# Mutations in a nanobody modelled against Pseudomonas quinol monooxygenase YgiN

Target, quinol monooxygenase YgiN from Pseudomonas: MFDQTVTQLALIRSRRGRSDELGAQLSTLLQPAHAAPGCLHCAVQRDAGDADLWLVHAVWSSRDALMSYLGSPQAQVFSVIIDNCSARELELRTLEGTFAAQEAAQRCAA

Starting nanobody, numbered sequentially along its chain: DVQLQASGGGSVQAGGSLRLSCVASQNTSRFSIVGWYRQVPGSQRERVALILLEVPLYAGSVEGRFTISRDNAKNSIYLQMNNLKPEDSAVYYCRALRRRFYWGQGTQVTVSS

Predicted structure:
């Protein structure tokens, strides 16, 4: 049986010429997500080989924690990205399974 | 490609209700995001409601009055609109994400005072 942690992955392809704008928009998610109850890890990264492709990766202590964050005002940035069409493609996955952090990660404090 | 067909618009008195429907040409279980937007002449389309994965999100102006839902068995997305106000008058569009974003045709909602 998996533990109760869940991972939200978003794979997002920008419109041509809009990659830096998309990255800036996605990066505004980091501080609110880090501050949200139950957020164990979050990152926004661009694919090293494809400058238009971004990954948002967030790990939550429970599905309830993820759902609470998604319904909060702090998660409205996804709505803005969706509304203003900075992204031309978007794939979302919610994954279940064990999360284990190697050496206490300090990225949430920075 | 995905085609979306919106229906259920009409005229109603303030305080009344309408239910919008949007039928997809493909299996809606694959949509990560479904939603409803509306547009008044001279303005850009605005978000009314989304389901982001399983979480419904609402514009503040409709929260508590509108309910978005979907029924994947019927490949359908719904918007239940209660306690309608004249300012809710607009053309309503459904929208869905299956890797790319798709729009339905509009359906007119007119709320008279």
């Amino acid at each position: 049986m998996f533990d109760q942690t869940v991972t939200q992955l978003a794979l997002i392809r920008s419109r041509r010429g809009r990659s830096d704008e998309l990255g800036a928009q996605l990066s505004t998610l980091l501080q609110p997500a880090h501050a949200a109850p139950g957020c164990l890890h979050c990152a926004v990264q661009r694919d090293a080989g494809d400058a238009d492709l971004w990954l948002v990766h967030a790990v939550w202590s429970s599905r309830d924690a993820l759902m609470s964050y998604l319904g909060s005002p702090q998660a409205q940035v996804f709505s803005v990205i969706i509304d203003n069409c900075s992204a031309r493609e978007l794939e979302l996955r919610t994954l279940e399974g064990t999360f284990a952090a190697q050496e206490a990660a300090q990225r949430c404090a920075a | 490609d995905v085609q979306l067909q919106a229906s259920g618009g009409g005229s109603v008195q303030a305080g009344g209700s309408l239910r919008l429907s949007c039928v997809a040409s493909q299996n809606t279980s694959r949509f990560s995001i479904v939603g409803w937007y509306r547009q008044v002449p001279g303005s850009q389309r605005e978000r009314v409601a989304l389901i982001l994965l399983e979480v419904p999100l609402y514009a503040g102006s409709v929260e508590g009055r509108f309910t978005i839902s979907r029924d994947n068995a019927k490949n359908s997305i719904y918007l239940q609109m209660n306690n309608l106000k004249p300012e809710d008058s607009a053309v309503y569009y459904c929208r869905a994400l299956r890797r790319r974003f798709y729009w339905g045709q509009g359906t007119q909602v007119t709320v008279s005072s």

Every structure and outcome described here is a prediction, and none rests on measurement.

Trial 1. With L52->F and R99->H, computed binding goes down. In the starting nanobody, L52 of CDR2 lies against the target's L70 and F78, while R99 of CDR3 makes a backbone-to-backbone hydrogen bond with the target's L90. The mutant cannot be placed reliably on the target, so neither mutation can be singled out. The starting design remains the incumbent, the best so far.

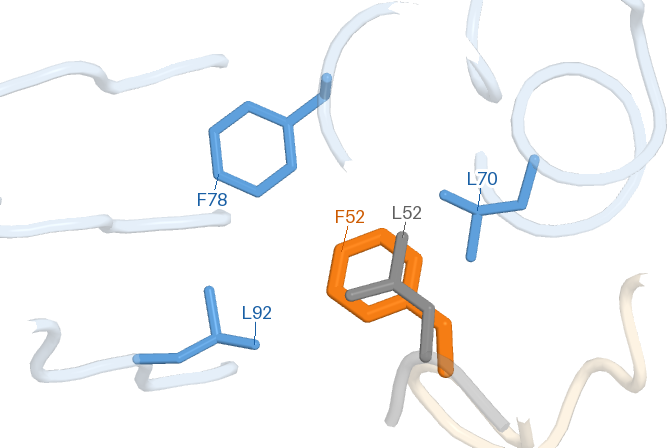
L52->F beside target residues L70, F78 and L92, with the old side chain in gray, the new one in orange and the target's residues in blue. The close-ups each come from a single predicted structure, whose polar contacts are dashed; the description keeps to bonds found in a majority of the models.

Trial 2. R99->L alone also sends computed binding down, and the incumbent stays. The resulting complex is too uncertain to interpret. Leucine has the same backbone groups that arginine uses to bond with the target's L90, so the side chain presumably matters too, perhaps because a positive charge suits the target's nearby E89.

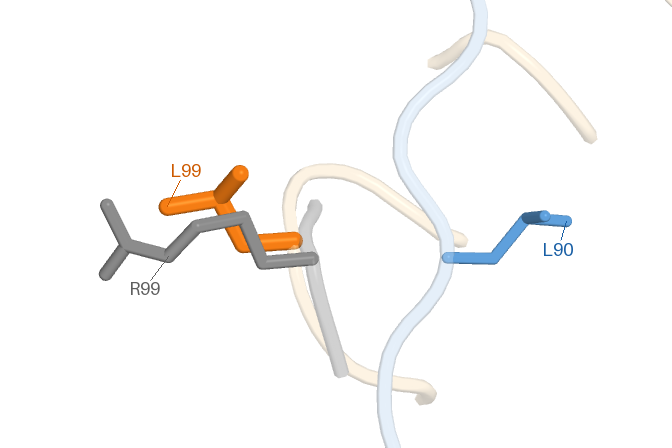
R99->L beside target residue L90.

Trial 3. Computed binding goes up with L97->I and R99->K, both in CDR3. I97 rests on the target's L90 as the leucine did. K99 keeps the backbone bond to L90 and also lies against the target's E89, a natural neighbour for lysine. Elsewhere, the binder's F101 gains contact with target R88 and E89, and its L53 with target L70. The loop seems to sit more closely along the target's strand, though the credit cannot be divided. Both mutations enter the incumbent.

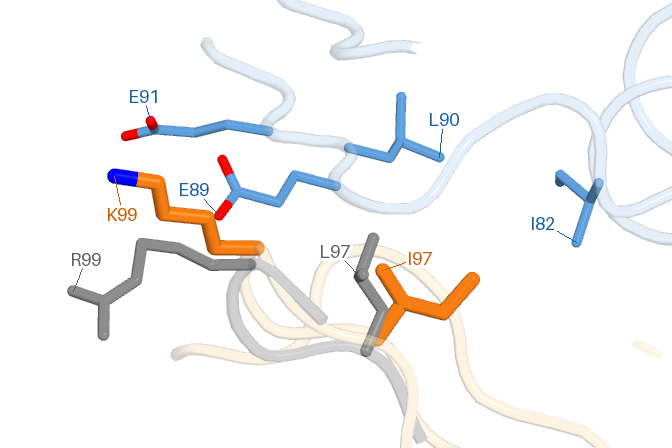
R99->K and L97->I with target residues I82, E89, L90 and E91.

Trial 4. S32->I, V55->T, K99->Y and R100->N together bring computed binding down sharply, and all are discarded. In the incumbent, S32 of CDR1 touches target L92, V55 of CDR2 touches target M67 and L70, and R100 only grazes target R88. The mutant has no dependable binding geometry. Losing the charge of K99 or putting a hydroxyl against a nonpolar patch could be costly, but the cause is unresolved.

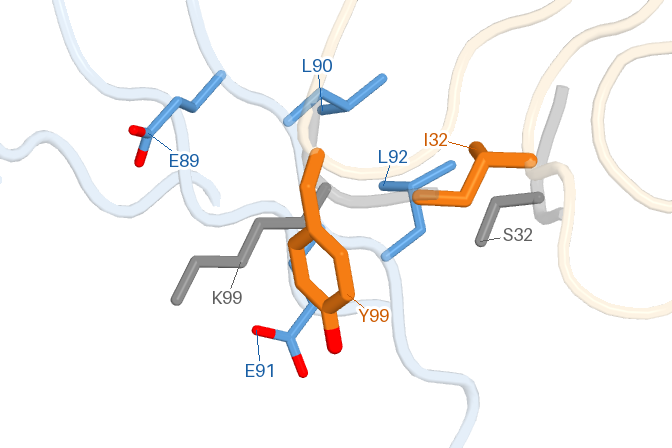
K99->Y and S32->I with target residues E89, L90, E91 and L92.

Trial 5. V55->L leaves computed binding essentially unchanged. Valine touches the target's M67 and L70, whereas leucine here touches only L70. This helical surface appears to accept either aliphatic side chain, and the incumbent keeps its valine.

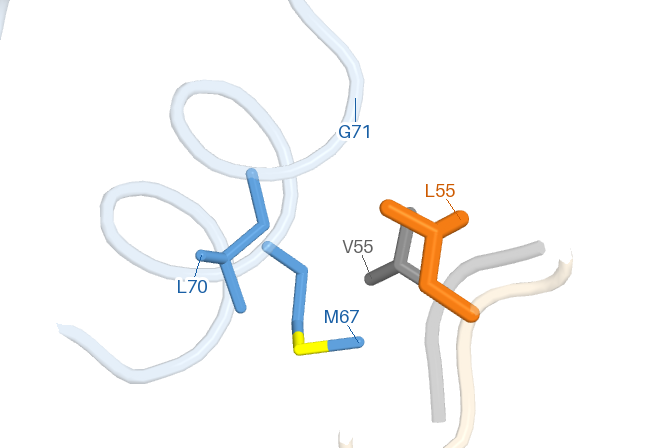
V55->L with target residues M67, L70 and G71.

Trial 6. Under L53->F, R98->Y, R100->I and F101->Y, computed binding goes down. F53 keeps the target's L70 but trades L92 for T94. Y98, like the arginine before it, hardly reaches target L90, and I100 settles against target E89. Y101 touches target I82 and R88 but gives up E89 and L90, while the binder's K99 also leaves E89. A new salt bridge from binder R95 to target D83 evidently does not compensate. Looser packing along the strand is a possible cause, and the incumbent stands.

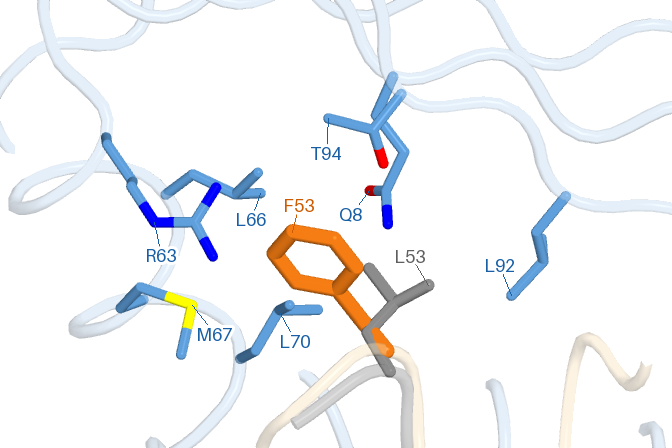
L53->F among target residues Q8, R63, L66, M67, L70, L92 and T94.

Trial 7. The single CDR2 mutation L57->Q makes computed binding go up, and it is carried forward. Leucine only skims the target's L70 and G71. Glutamine lies against target Q76 and hydrogen-bonds to S79 and the backbone of L70. The binder's R47 also gains a hydrogen bond to target Q76 and its R95 a salt bridge to target D83, although its I33 leaves target I82. The likely benefit is a side chain that reaches the patch around Q76 better than leucine does.

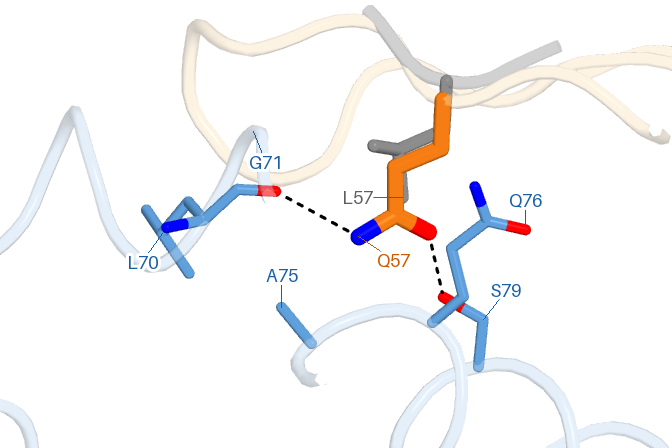
L57->Q with target residues L70, G71, A75, Q76 and S79.

Trial 8. Combining S32->T, V55->L, R95->L and R98->D, the design goes up in computed binding and becomes the incumbent. T32 stays on target L92, and L55 covers target M67 and L70. L95, in CDR3, surrenders the salt bridge to target D83 and only brushes I82, while D98 remains at the margin near target L90 and E91. The binder's I33 and Y37 now pack against target I82, and its L50 against target S79. This packing may outweigh the lost contacts, which include hydrogen bonds to target Q76 and S79, but no one mutation can claim the gain.

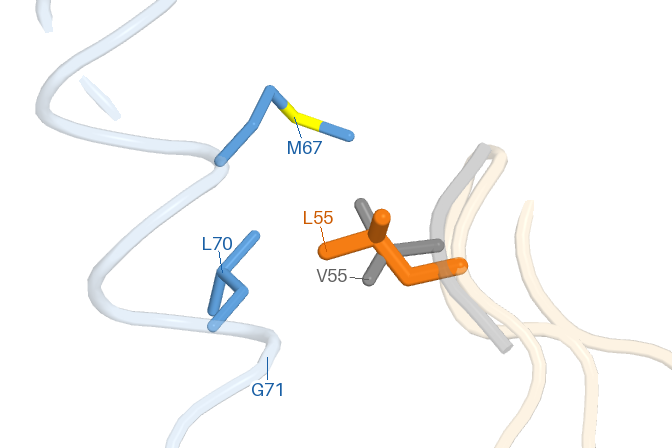
V55->L with target residues M67, L70 and G71.

Trial 9. Computed binding goes down steeply with L53->G and I97->V, and neither is kept. L53 in CDR2 now lies on the target's M67, and glycine offers nothing in its place. V97 holds target L90 but, one carbon smaller than isoleucine, no longer reaches I82. Both mutations strip nonpolar surface from the interface, which probably explains the loss, although their shares are unknown.

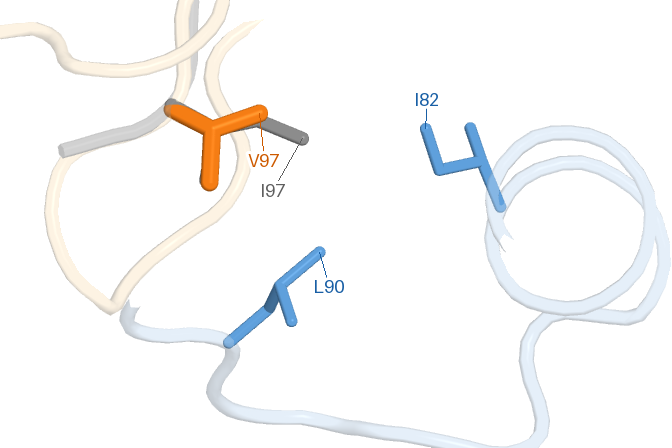
I97->V with target residues I82 and L90.

Trial 10. D98->E makes no appreciable difference to computed binding. Aspartate hardly touches the target's L90 and E91, and glutamate adds only a glancing approach to L92, while the binder's L53 slips off target M67. The length of this peripheral acid seems unimportant, and the incumbent retains D98.

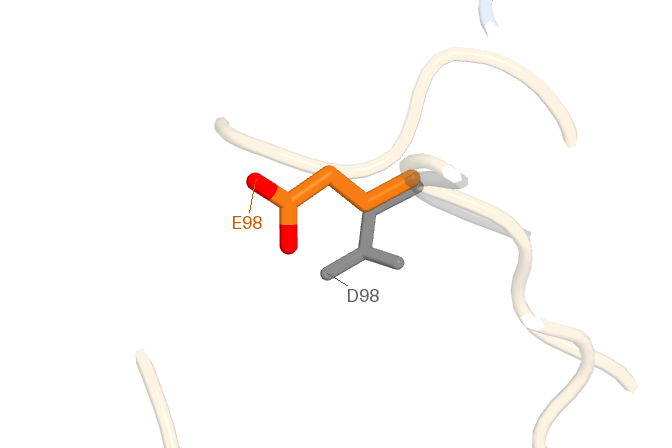
D98->E, with no target residue near enough to be drawn.

Trial 11. T28->V, L95->R, I97->N and K99->R drive computed binding far down, leaving the incumbent in place. CDR1 position 28 makes no lasting contact in either form. R95 hydrogen-bonds to the backbone of target I82. N97 touches target L90 and bonds to its backbone, but loses I82. R99 keeps its backbone bond and forms a salt bridge with target E89, yet comes close to the like charge of target R13. The binder's Y37, L50 and L53 lose packing on target I82, S79 and M67, respectively. New polar bonds appear to be a poor exchange for that packing.

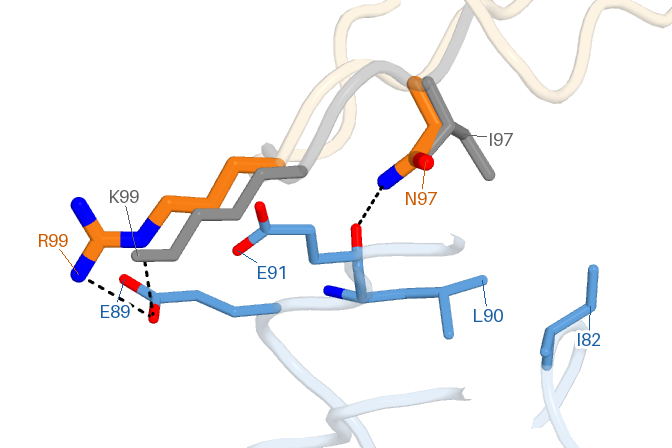
K99->R and I97->N with target residues I82, E89, L90 and E91.

Trial 12. On its own, F101->V takes computed binding down by a large margin and is rejected. The CDR3 phenylalanine spans the target's I82, R88, E89 and L90, whereas valine scarcely reaches R88. Salt bridges from binder R47 to target D83 and from binder E54 to target R63 also disappear. The ring probably fills the space between the target's helix and strand and steadies the wider interface.

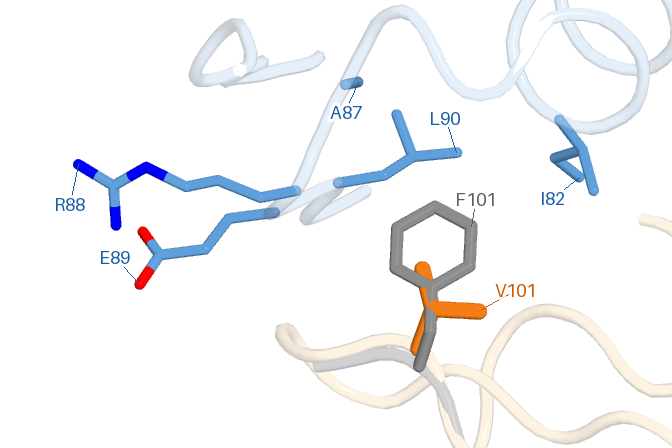
F101->V with target residues I82, A87, R88, E89 and L90.

Trial 13. With T32->Y and L55->Y, computed binding goes a long way down, so the incumbent holds. Y32 touches target E91 as well as L92, and Y55 still covers target M67 and L70. The binder's W103 gains target I82, but its I33 loses that residue, its L53 leaves target M67, and its R47 loses the salt bridge to target D83. One or both rings may be bulky enough to shift the nanobody off its other contacts.

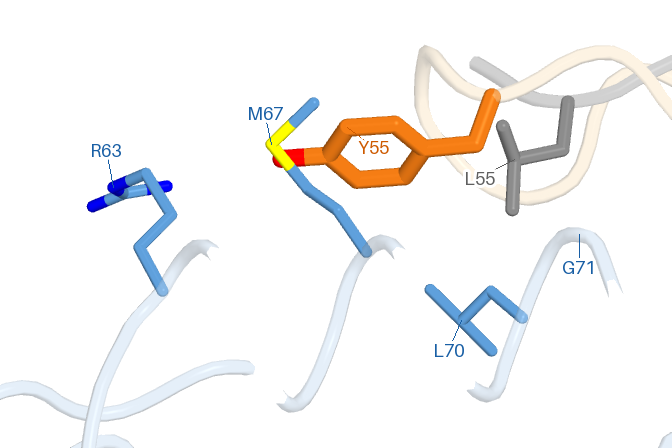
L55->Y with target residues R63, M67, L70 and G71.

Trial 14. D98->H and K99->H move computed binding down and are set aside. H98 is as peripheral as the aspartate. H99 preserves the backbone bond to target L90 and hydrogen-bonds to E91, but loses E89. The binder's L52 and L53 gain target L92, while its L53 and L55 lose target M67. Histidine, shorter and mostly neutral, may suit the target's glutamates less well than lysine, though this trial does not isolate that effect.

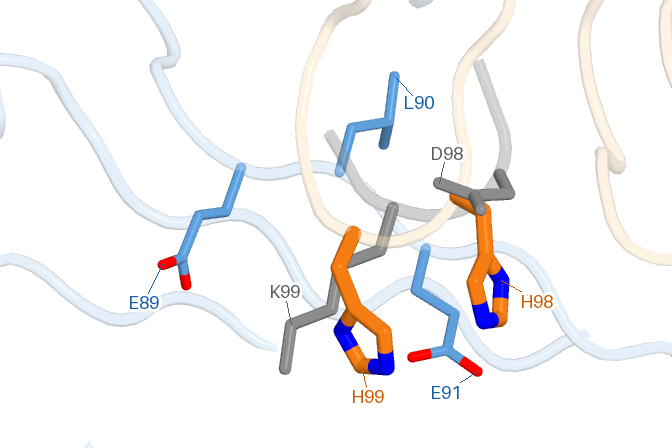
K99->H and D98->H with target residues E89, L90 and E91.

Trial 15. Computed binding holds about level with Q57->F, and the incumbent keeps glutamine. By now Q57 only lightly touches the target's L70, Q76 and S79. Phenylalanine lies against L70, G71 and Q76, and the binder's L52 gains target L92. Since a ring does about as well as an amide, reaching this patch may matter more than hydrogen bonding to it.

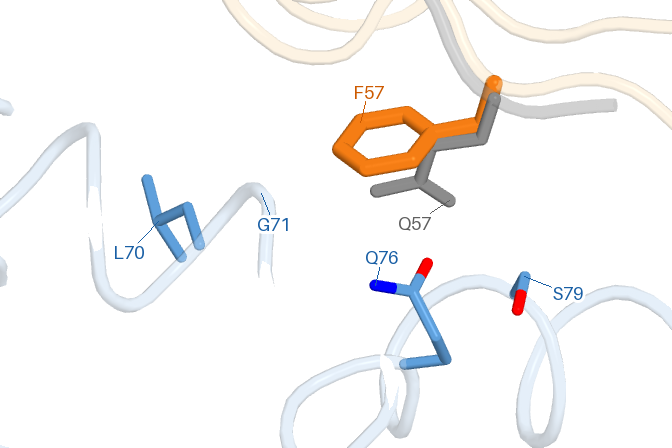
Q57->F with target residues L70, G71, Q76 and S79.

Trial 16. P56->L with R100->H sends computed binding up, and both join the incumbent. Position 56 in CDR2 has no steady contact before or after. R100 only grazes the target's R88, a like charge, while H100 rests against E89. The binder's L52 also gains target L92, and its Q57 hydrogen-bonds to target Q76. Removing a positive charge near R88 could help, as could freeing the loop from proline, but the two cannot be separated.

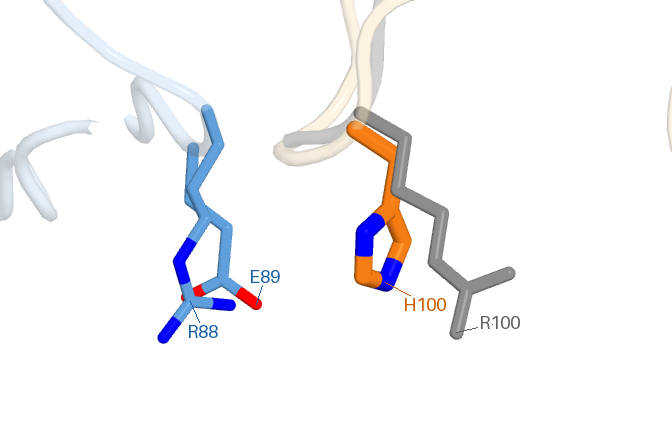
R100->H with target residues R88 and E89.

Trial 17. After I33->G, computed binding goes down, and the incumbent is retained. This CDR1 isoleucine packs against the target's I82, L90 and L92, and glycine makes no lasting contact. The binder's L52 picks up target I82 and its R47 hydrogen-bonds to target S79, but its L53 and E54 lose packing on target M67. The rearrangement apparently cannot replace a side chain at the centre of the nonpolar patch.

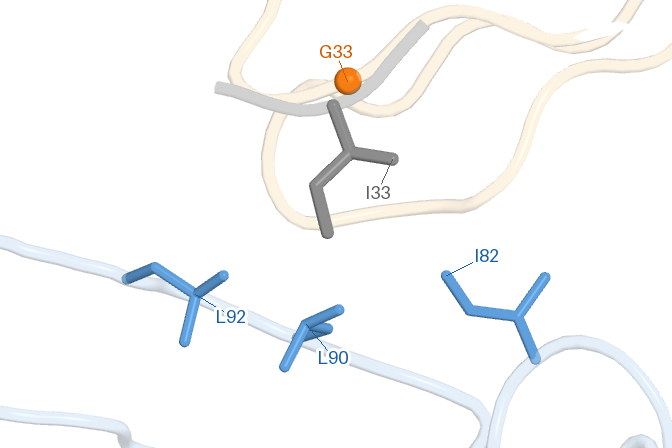
I33->G with target residues I82, L90 and L92.

The best design overall comes from trial 16 and carries S32->T, V55->L, P56->L, L57->Q, R95->L, L97->I, R98->D, R99->K and R100->H. Its computed binding is far above that of the start, and its interface is predicted with confidence.

Final nanobody: DVQLQASGGGSVQAGGSLRLSCVASQNTSRFTIVGWYRQVPGSQRERVALILLELLQYAGSVEGRFTISRDNAKNSIYLQMNNLKPEDSAVYYCLAIDKHFYWGQGTQVTVSS

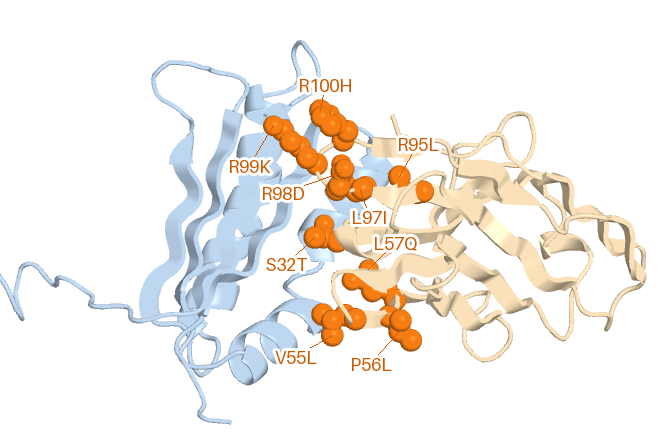
The whole final complex, with the target in pale blue, the binder in pale orange and the side chains that differ from the start as orange spheres.

The predictions favor a binder that covers the target's I82, L90 and L92 with substantial nonpolar side chains. Binder F101 and I33 have the clearest support, since shrinking either alone lowers computed binding, and I97 packs on the same patch. Along the target's strand, they favor a backbone bond from binder position 99 to target L90, with lysine lying beside target E89 and E91 and the binder's H100 alongside.

On the target's helices, the favored design sets aliphatic L53 and L55 against target M67 and L70, and L52 against target F78. Position 57 takes glutamine or phenylalanine to reach target Q76, while position 98 accepts either acid. Polar anchors flank this packing, with binder Y37 and R47 on target D83 and binder E54 on target R63.

The predictions argue against small residues at binder positions 33 and 101 and against leucine at 99. With less certainty, because the mutations come in groups, they disfavor trimming 53 and 97, placing tyrosines at 32 and 55, and buying extra polar bonds at the cost of nonpolar packing.